# Editing a minibinder against nucleoside 2-deoxyribosyltransferase

An aspartate with a histidine beside it marks this mostly helical site on the target, nucleoside 2-deoxyribosyltransferase from Pseudomonadaceae. No experiment stands behind the structures or binding outcomes described here; all are predictions.

Target sequence: MSNDKACIVFTTGLDQKAQEVSQQLNKRGFDVCMAKAEQEEVEAAQAAQPVSEEIQSCIDNAVISIFLVPEEGYECLEGAAGHAVACGKTIVAIAENVESLPQVFDDHASSVLTIDSPRLSDVIQGNQVWERADGSPSAERKIDRVKCQ

Starting binder, 70 residues: SEEEKRRRIREFMDRLYEMAQELRGKISEEEFQNLLDQYDYMRDLALGRGKDYPKYIMLGLIMEAKKRAQ

The predicted pose of the binder on its target:
């Protein structure tokens, strides 16, 4: 019986979803740390300062880092995502809009789920899942996310 | 503007180089050379490929190296 740890990184507006994801992880035997990334993280990143100790500890102690990515305001997550990549952690993105997914998740996440995905349990079990905007699974890692712009 | 965005990325990456150089002599020479190789790669992604996130990865790499420094 493993007491693996998971970290959930989220922003204002996704608190309820973070609790729902935490409950699913708890049911699978994970100890869950939740770390809220706010405007201070944007300011720290712009000043070349590290993410908060709380976020660092959450990511460092976990085998998987789950990012709840809002459609807008995701800049708060970019420093934490970079830290998770630097530490070689498994990264899962659960996104409100997979078509506007920040490049760090597009390049480095092992799975990308829509916000209401029924497949989080599959990802928790170690499967890689790539969902399109309509929630259907893709056979390919690269999801068509071209934005005109 | 794209020109100002690229200038800001360059300034950020230059600052990260300075931060990485502060670790010379504080971590093993092998670790230090590896860190500089990672910097070169991240700088190329940021300035050569137009990706913004490599600066955050490089910052994380520097911070992890600092934890191993004396």
């Amino acid at each position: 019986m493993s007491n693996d740890k998971a970290c959930i990184v989220f922003t204002t507006g996704l608190d309820q979803k973070a609790q729902e994801v935490s409950q699913q992880l708890n049911k699978r035997g994970f100890d869950v740390c939740m770390a809220k990334a706010e405007q201070e993280e944007v300011e720290a990143a712009q000043a070349a300062q590290p993410v908060s100790e709380e976020i660092q500890s959450c990511i460092d102690n976990a085998v998987i880092s789950i990012f709840l990515v809002p459609e807008e305001g995701y800049e708060c997550l970019e420093g934490a995502a970079g830290h998770a990549v630097a530490c070689g952690k498994t990264i899962v993105a659960i996104a409100e809009n997979v078509e506007s997914l920040p490049q760090v998740f597009d390049d480095h996440a092992s799975s990308v789920l829509t916000i209401d995905s029924p497949r989080l349990s599959d990802v928790i079990q170690g499967n890689q899942v790539w969902e399109r905007a309509d929630g259907s699974p893709s056979a390919e890692r690269k999801i068509d996310r071209v934005k005109c712009q | 503007s794209e020109e100002e965005k690229r200038r800001r990325i360059r300034e950020f990456m230059d600052r990260l180089y300075e931060m990485a150089q502060e670790l010379r002599g504080k971590i093993s020479e092998e670790e230090f050379q590896n860190l500089l190789d990672q910097y070169d790669y991240m700088r190329d992604l940021a300035l050569g490929r137009g990706k913004d996130y490599p600066k955050y990865i490089m910052l994380g790499l520097i911070m992890e190296a600092k934890k191993r420094a004396q």

That aspartate, target D107, forms a salt bridge with binder K51 and a hydrogen bond with binder Y53. The binder's third helix supplies most of the interface, from D52 to K67, while F12 and R15 reach in from the first helix.

Trial 1. The R15I variant is predicted to keep roughly the affinity of the starting design. Arginine hydrogen-bonds to the backbone of target A47 and rests against A48, whereas isoleucine only grazes A48. Those contacts apparently add little, and the starting design remains the current lead.

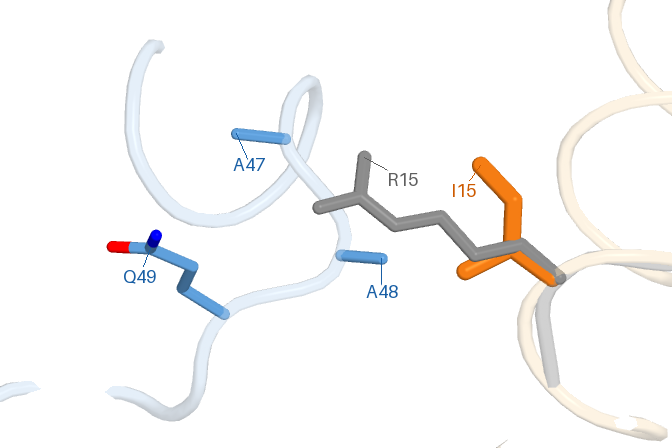
R15I is shown near target A47, A48 and Q49, with the old side chain gray, the new one orange and target residues blue. Here and below, any dashes link polar atoms that lie close in one sampled model; the text follows the consensus of the predictions, so the two can differ.

Trial 2. Introducing I57K sharply decreases predicted affinity. I57, on the third helix, lies against target V85 and A86, and with lysine the model finds no reliable bound arrangement. A likely reason is the cost of pulling a charge out of water onto a nonpolar patch. The edit is dropped.

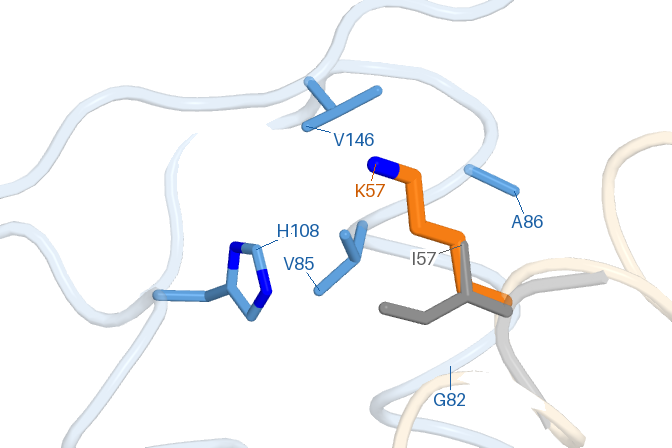
I57K is shown with target V85, A86 and H108.

Trial 3. Carrying Y53R and Y56H, the binder is predicted to bind far worse than the current lead. In the lead, Y53 sits among target Q103, V104, D107 and H108, while Y56, one turn along, covers target A45, E78 and G79. The variant cannot be placed with confidence. Losing both tyrosines probably removes important packing, though the blame cannot be divided, and neither edit is kept.

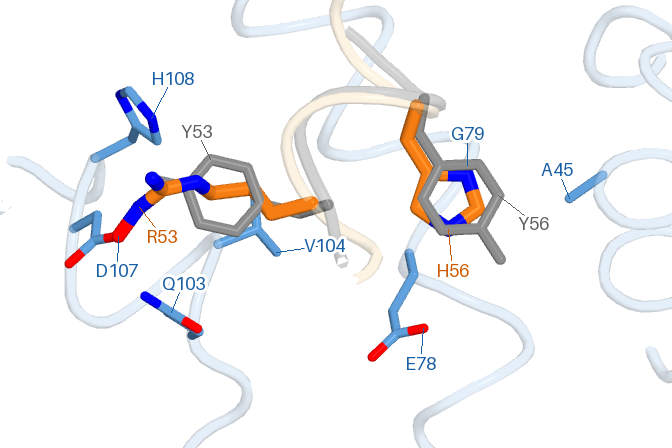
Y53R and Y56H are shown with target A45, E78, V104 and D107.

Trial 4. After M63Q and E64Q, the binder is expected to hold the target more tightly than the current lead does. Both third-helix positions keep their packing partners, target P50 and C87 respectively, and binder D52 gains a backbone hydrogen bond to target Q103. Glutamine at 64 also removes a negative charge near target D60. Relief of that repulsion is a plausible cause, although neither edit is tested alone. Both are carried forward.

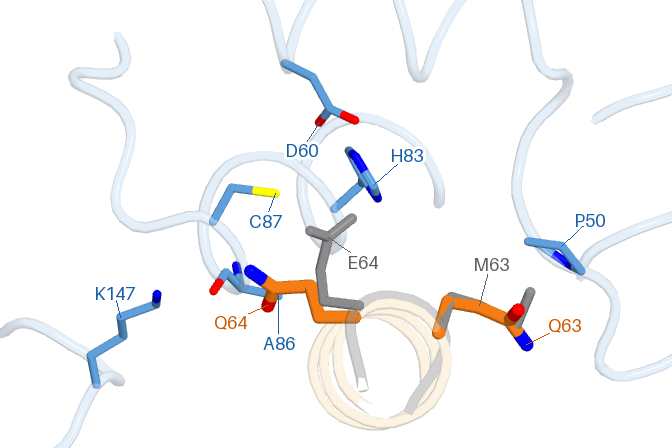
M63Q and E64Q are shown with target P50, D60 and C87.

Trial 5. The Q64R variant is predicted to match the current lead's affinity, more or less. Arginine keeps glutamine's contact with target C87 and adds A86, but forms no salt bridge with target D60. A positive charge seems to offer nothing over a neutral amide here, so Q64 stays.

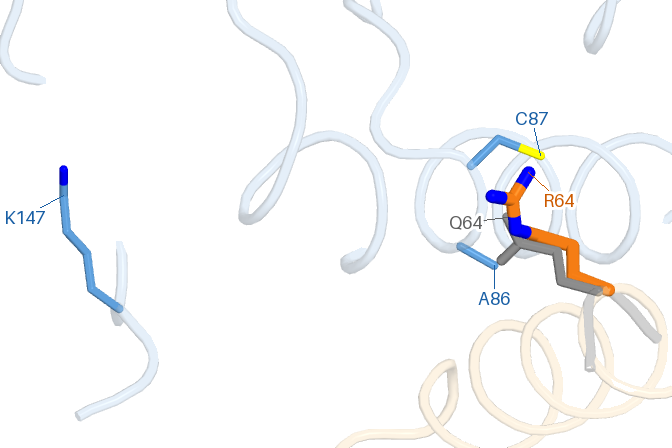
Q64R is shown with target A86, C87 and K147.

Trial 6. Introducing Y56Q and Q63K greatly decreases computed affinity. The lead's Y56 lies over target A45, E78 and G79, and its Q63 meets target P50, but the variant yields no trustworthy complex. Loss of the aromatic face is a reasonable suspect, though the new lysine may contribute. Both edits are discarded.

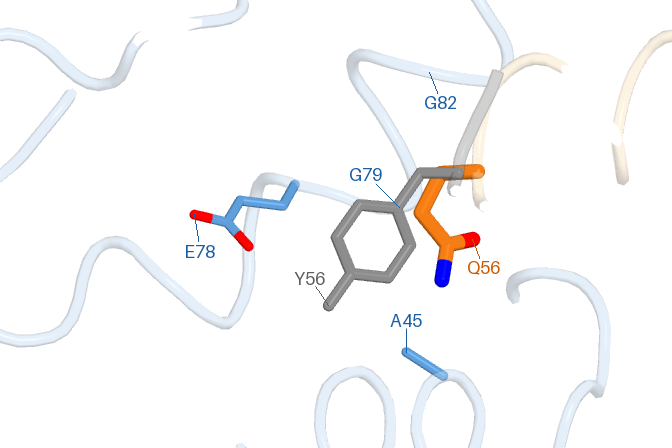
Y56Q is shown with target A45, E78, G79 and G82.

Trial 7. Carrying I27L, the binder is predicted to bind much like the current lead. Neither side chain at this loop position touches the target consistently. The backbone hydrogen bond between binder D52 and target Q103 disappears without evident cost, suggesting that it matters little. I27 stays.

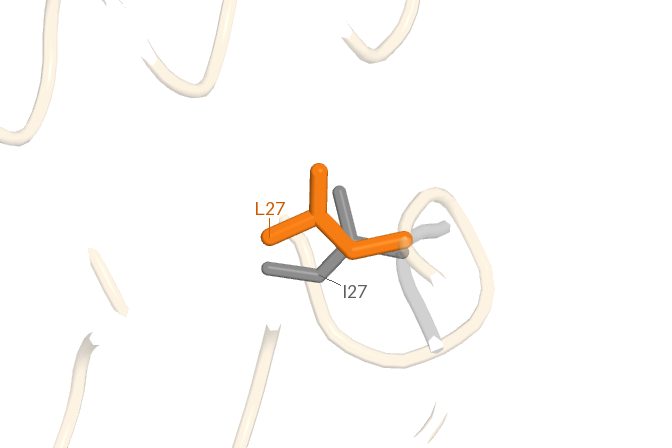
I27L is shown with no target residue close enough to draw.

Trial 8. After G60F and L61K, the modelled binder holds on far more loosely than the current lead does. On the third helix, glycine only brushes target H83 and A86, whereas phenylalanine presses against both and C87. Lysine gives up most of leucine's contact with target A86. Binder K67 also loses its salt bridge to target D60, and binder R15 and Q64 lose their packing. The ring may wedge the surfaces apart, or the lysine may suit the nonpolar patch poorly. Neither is kept.

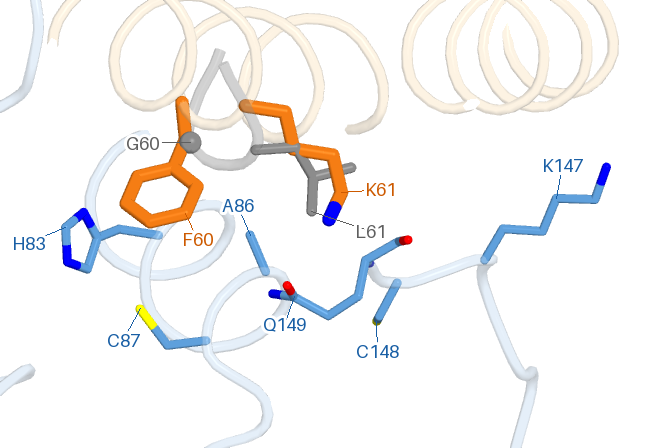
G60F and L61K are shown with target H83, A86 and C87.

Trial 9. The A20V variant is expected to keep about the same affinity. This first-helix position has no lasting target contact with either residue, and the bond from binder D52 to target Q103 again vanishes harmlessly. The current lead is unchanged.

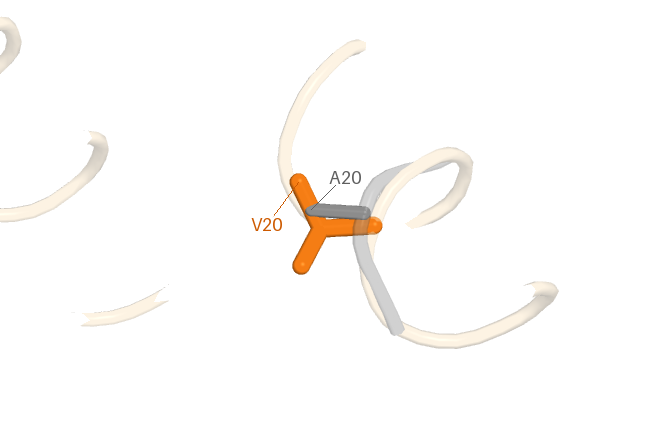
A20V is shown with no target residue within drawing range.

Trial 10. Introducing Y53I and Q63W decreases predicted affinity. Isoleucine touches target E78 and V104, but loses tyrosine's contacts with Q103, D107 and H108, including the hydrogen bond to D107. Tryptophan meets target P50, as glutamine does. Although binder K51 and I57 pick up target Q103 and H108 respectively, the missing hydrogen bond may be decisive. The pair cannot establish that, and both edits are dropped.

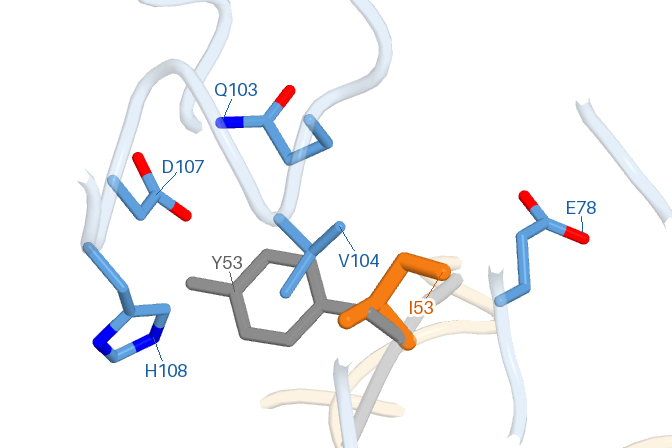
Y53I is shown with target E78, V104 and D107.

Trial 11. Carrying Y53N, the binder is computed to bind about as well as the current lead. Asparagine is much smaller than tyrosine, yet still touches target Q103 and V104 and hydrogen-bonds to D107, while binder I57 takes over the contact with target H108. The ring appears dispensable if that hydrogen bond survives. With no gain, Y53 stays.

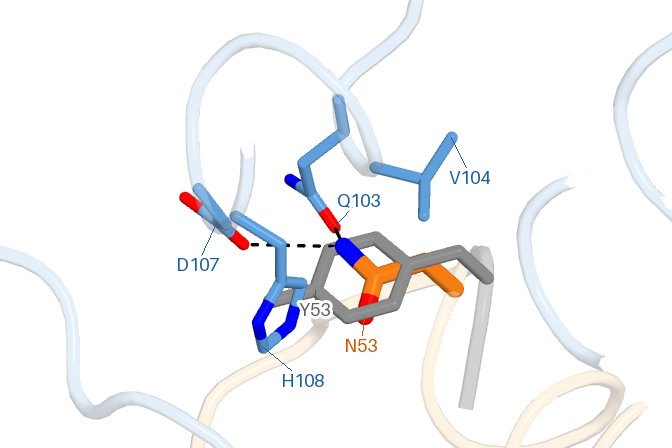
Y53N is shown with target Q103, V104, D107 and H108.

Trial 12. After Y56I, the binder is predicted to hold the target more loosely than the current lead does. Isoleucine keeps target E78 but trades A45 and G79 for G82, and binder I57 slips off target A86. This single edit suggests that a flat ring covers the alanine and glycine surface better than a short, branched side chain. Y56 is retained.

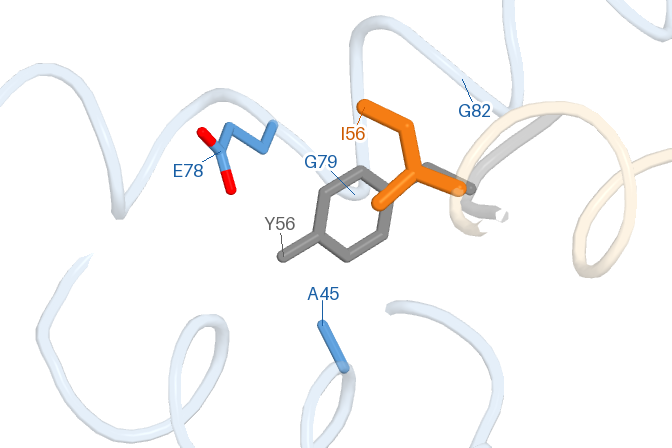
Y56I is shown with target A45, E78, G79 and G82.

Trial 13. The Y53S variant is predicted to lose a great deal of affinity. Serine touches target V104 and makes a backbone hydrogen bond to Q103, but the bond to D107 is gone, and new packing by binder K51, I57 and L61 does not compensate. Serine's hydroxyl probably cannot reach the aspartate that both tyrosine and asparagine engage. The edit is dropped.

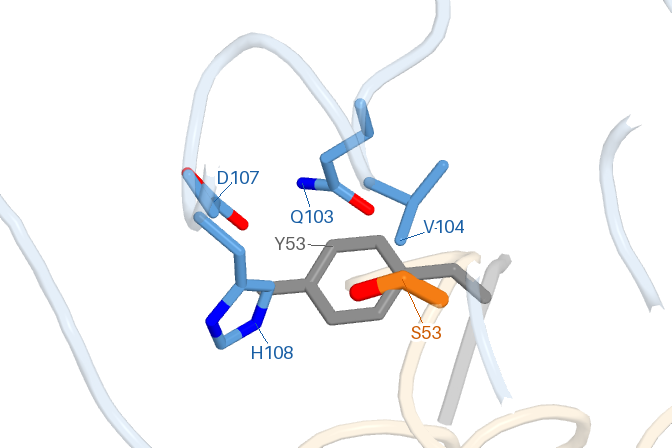
Y53S is shown with target Q103, V104, D107 and H108.

Trial 14. Introducing P54A increases predicted affinity. Neither residue, near the start of the third helix, makes steady contact with the target. Elsewhere, binder I57 gains target H108, binder F12 loses target A45, and binder D52 loses both its bond to target Q103 and its unfavorable closeness to E78. These shifts offer no clear explanation, but alanine, which restores a backbone NH, may let the helix settle more comfortably. The edit joins the current lead.

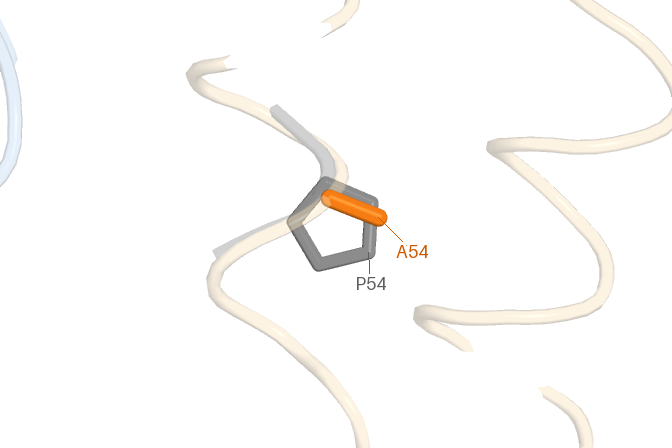
P54A is shown with no target residue near enough to include.

Trial 15. Carrying M19L and Y56I, the binder is expected to bind far worse than the current lead. Position 19, on the first helix, skims target A48 either way, while isoleucine at 56 keeps only target G79 of tyrosine's partners. Trial 12 points to Y56I, though the larger loss could involve M19L or the presence of A54 in the binder. Neither edit is kept.

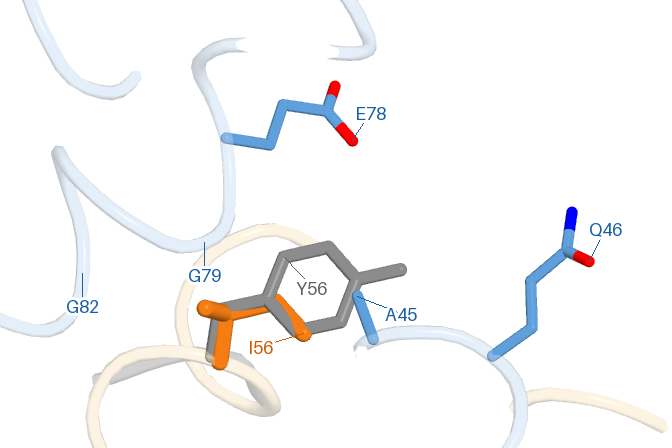
Y56I is shown with target A45, Q46, E78 and G79.

Trial 16. After N34F, the modelled binder holds on about as tightly as the current lead does. Asparagine on the second helix has no stable target partner. Phenylalanine reaches Q149, the target's last residue, while binder I57 loses target H108. Contact with a possibly mobile chain end may be worth little, and N34 stays.

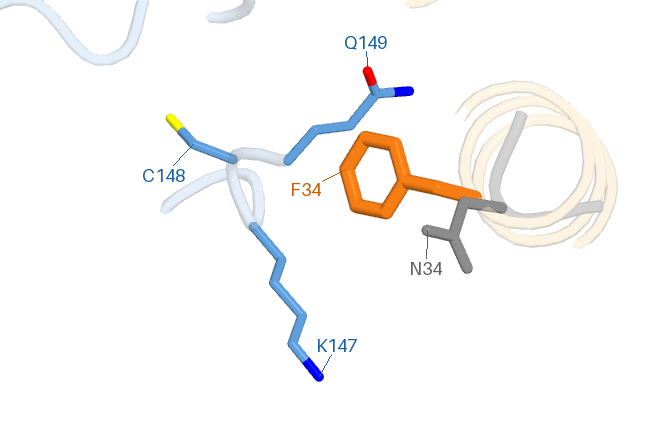
N34F is shown with target K147, C148 and Q149.

The best design overall carries P54A, M63Q and E64Q. It is predicted to bind far better than the starting design, with a confidently modelled interface.

Final sequence: SEEEKRRRIREFMDRLYEMAQELRGKISEEEFQNLLDQYDYMRDLALGRGKDYAKYIMLGLIQQAKKRAQ

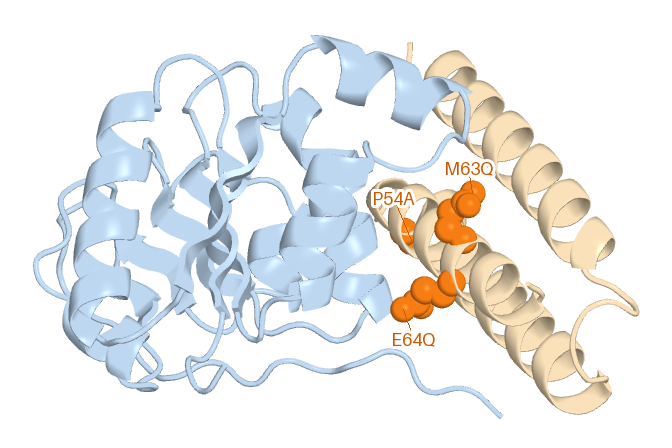
The whole final complex is shown with the target pale blue, the binder pale orange and the side chains changed by P54A, M63Q and E64Q as orange spheres.

The predictions favor a binder whose third helix carries the interface. Position 53 needs a hydrogen-bond donor that reaches target D107, such as tyrosine or asparagine. Position 56 does best with tyrosine over target A45, E78 and G79, and position 57 with a nonpolar side chain against target V85 and A86. Alanine is preferred to proline at 54. Paired edits support, less directly, binder G60, L61, Q63 and Q64. Binder K51 and K67 flank this stretch with salt bridges to target D107 and D60, and binder F12 rests on target Q46 and A48, though no trial edits them.

The predictions argue against lysine at binder position 57, serine at 53, replacing Y56, and combining bulk at 60 with charge at 61. An acidic residue near target D60 is probably also best avoided.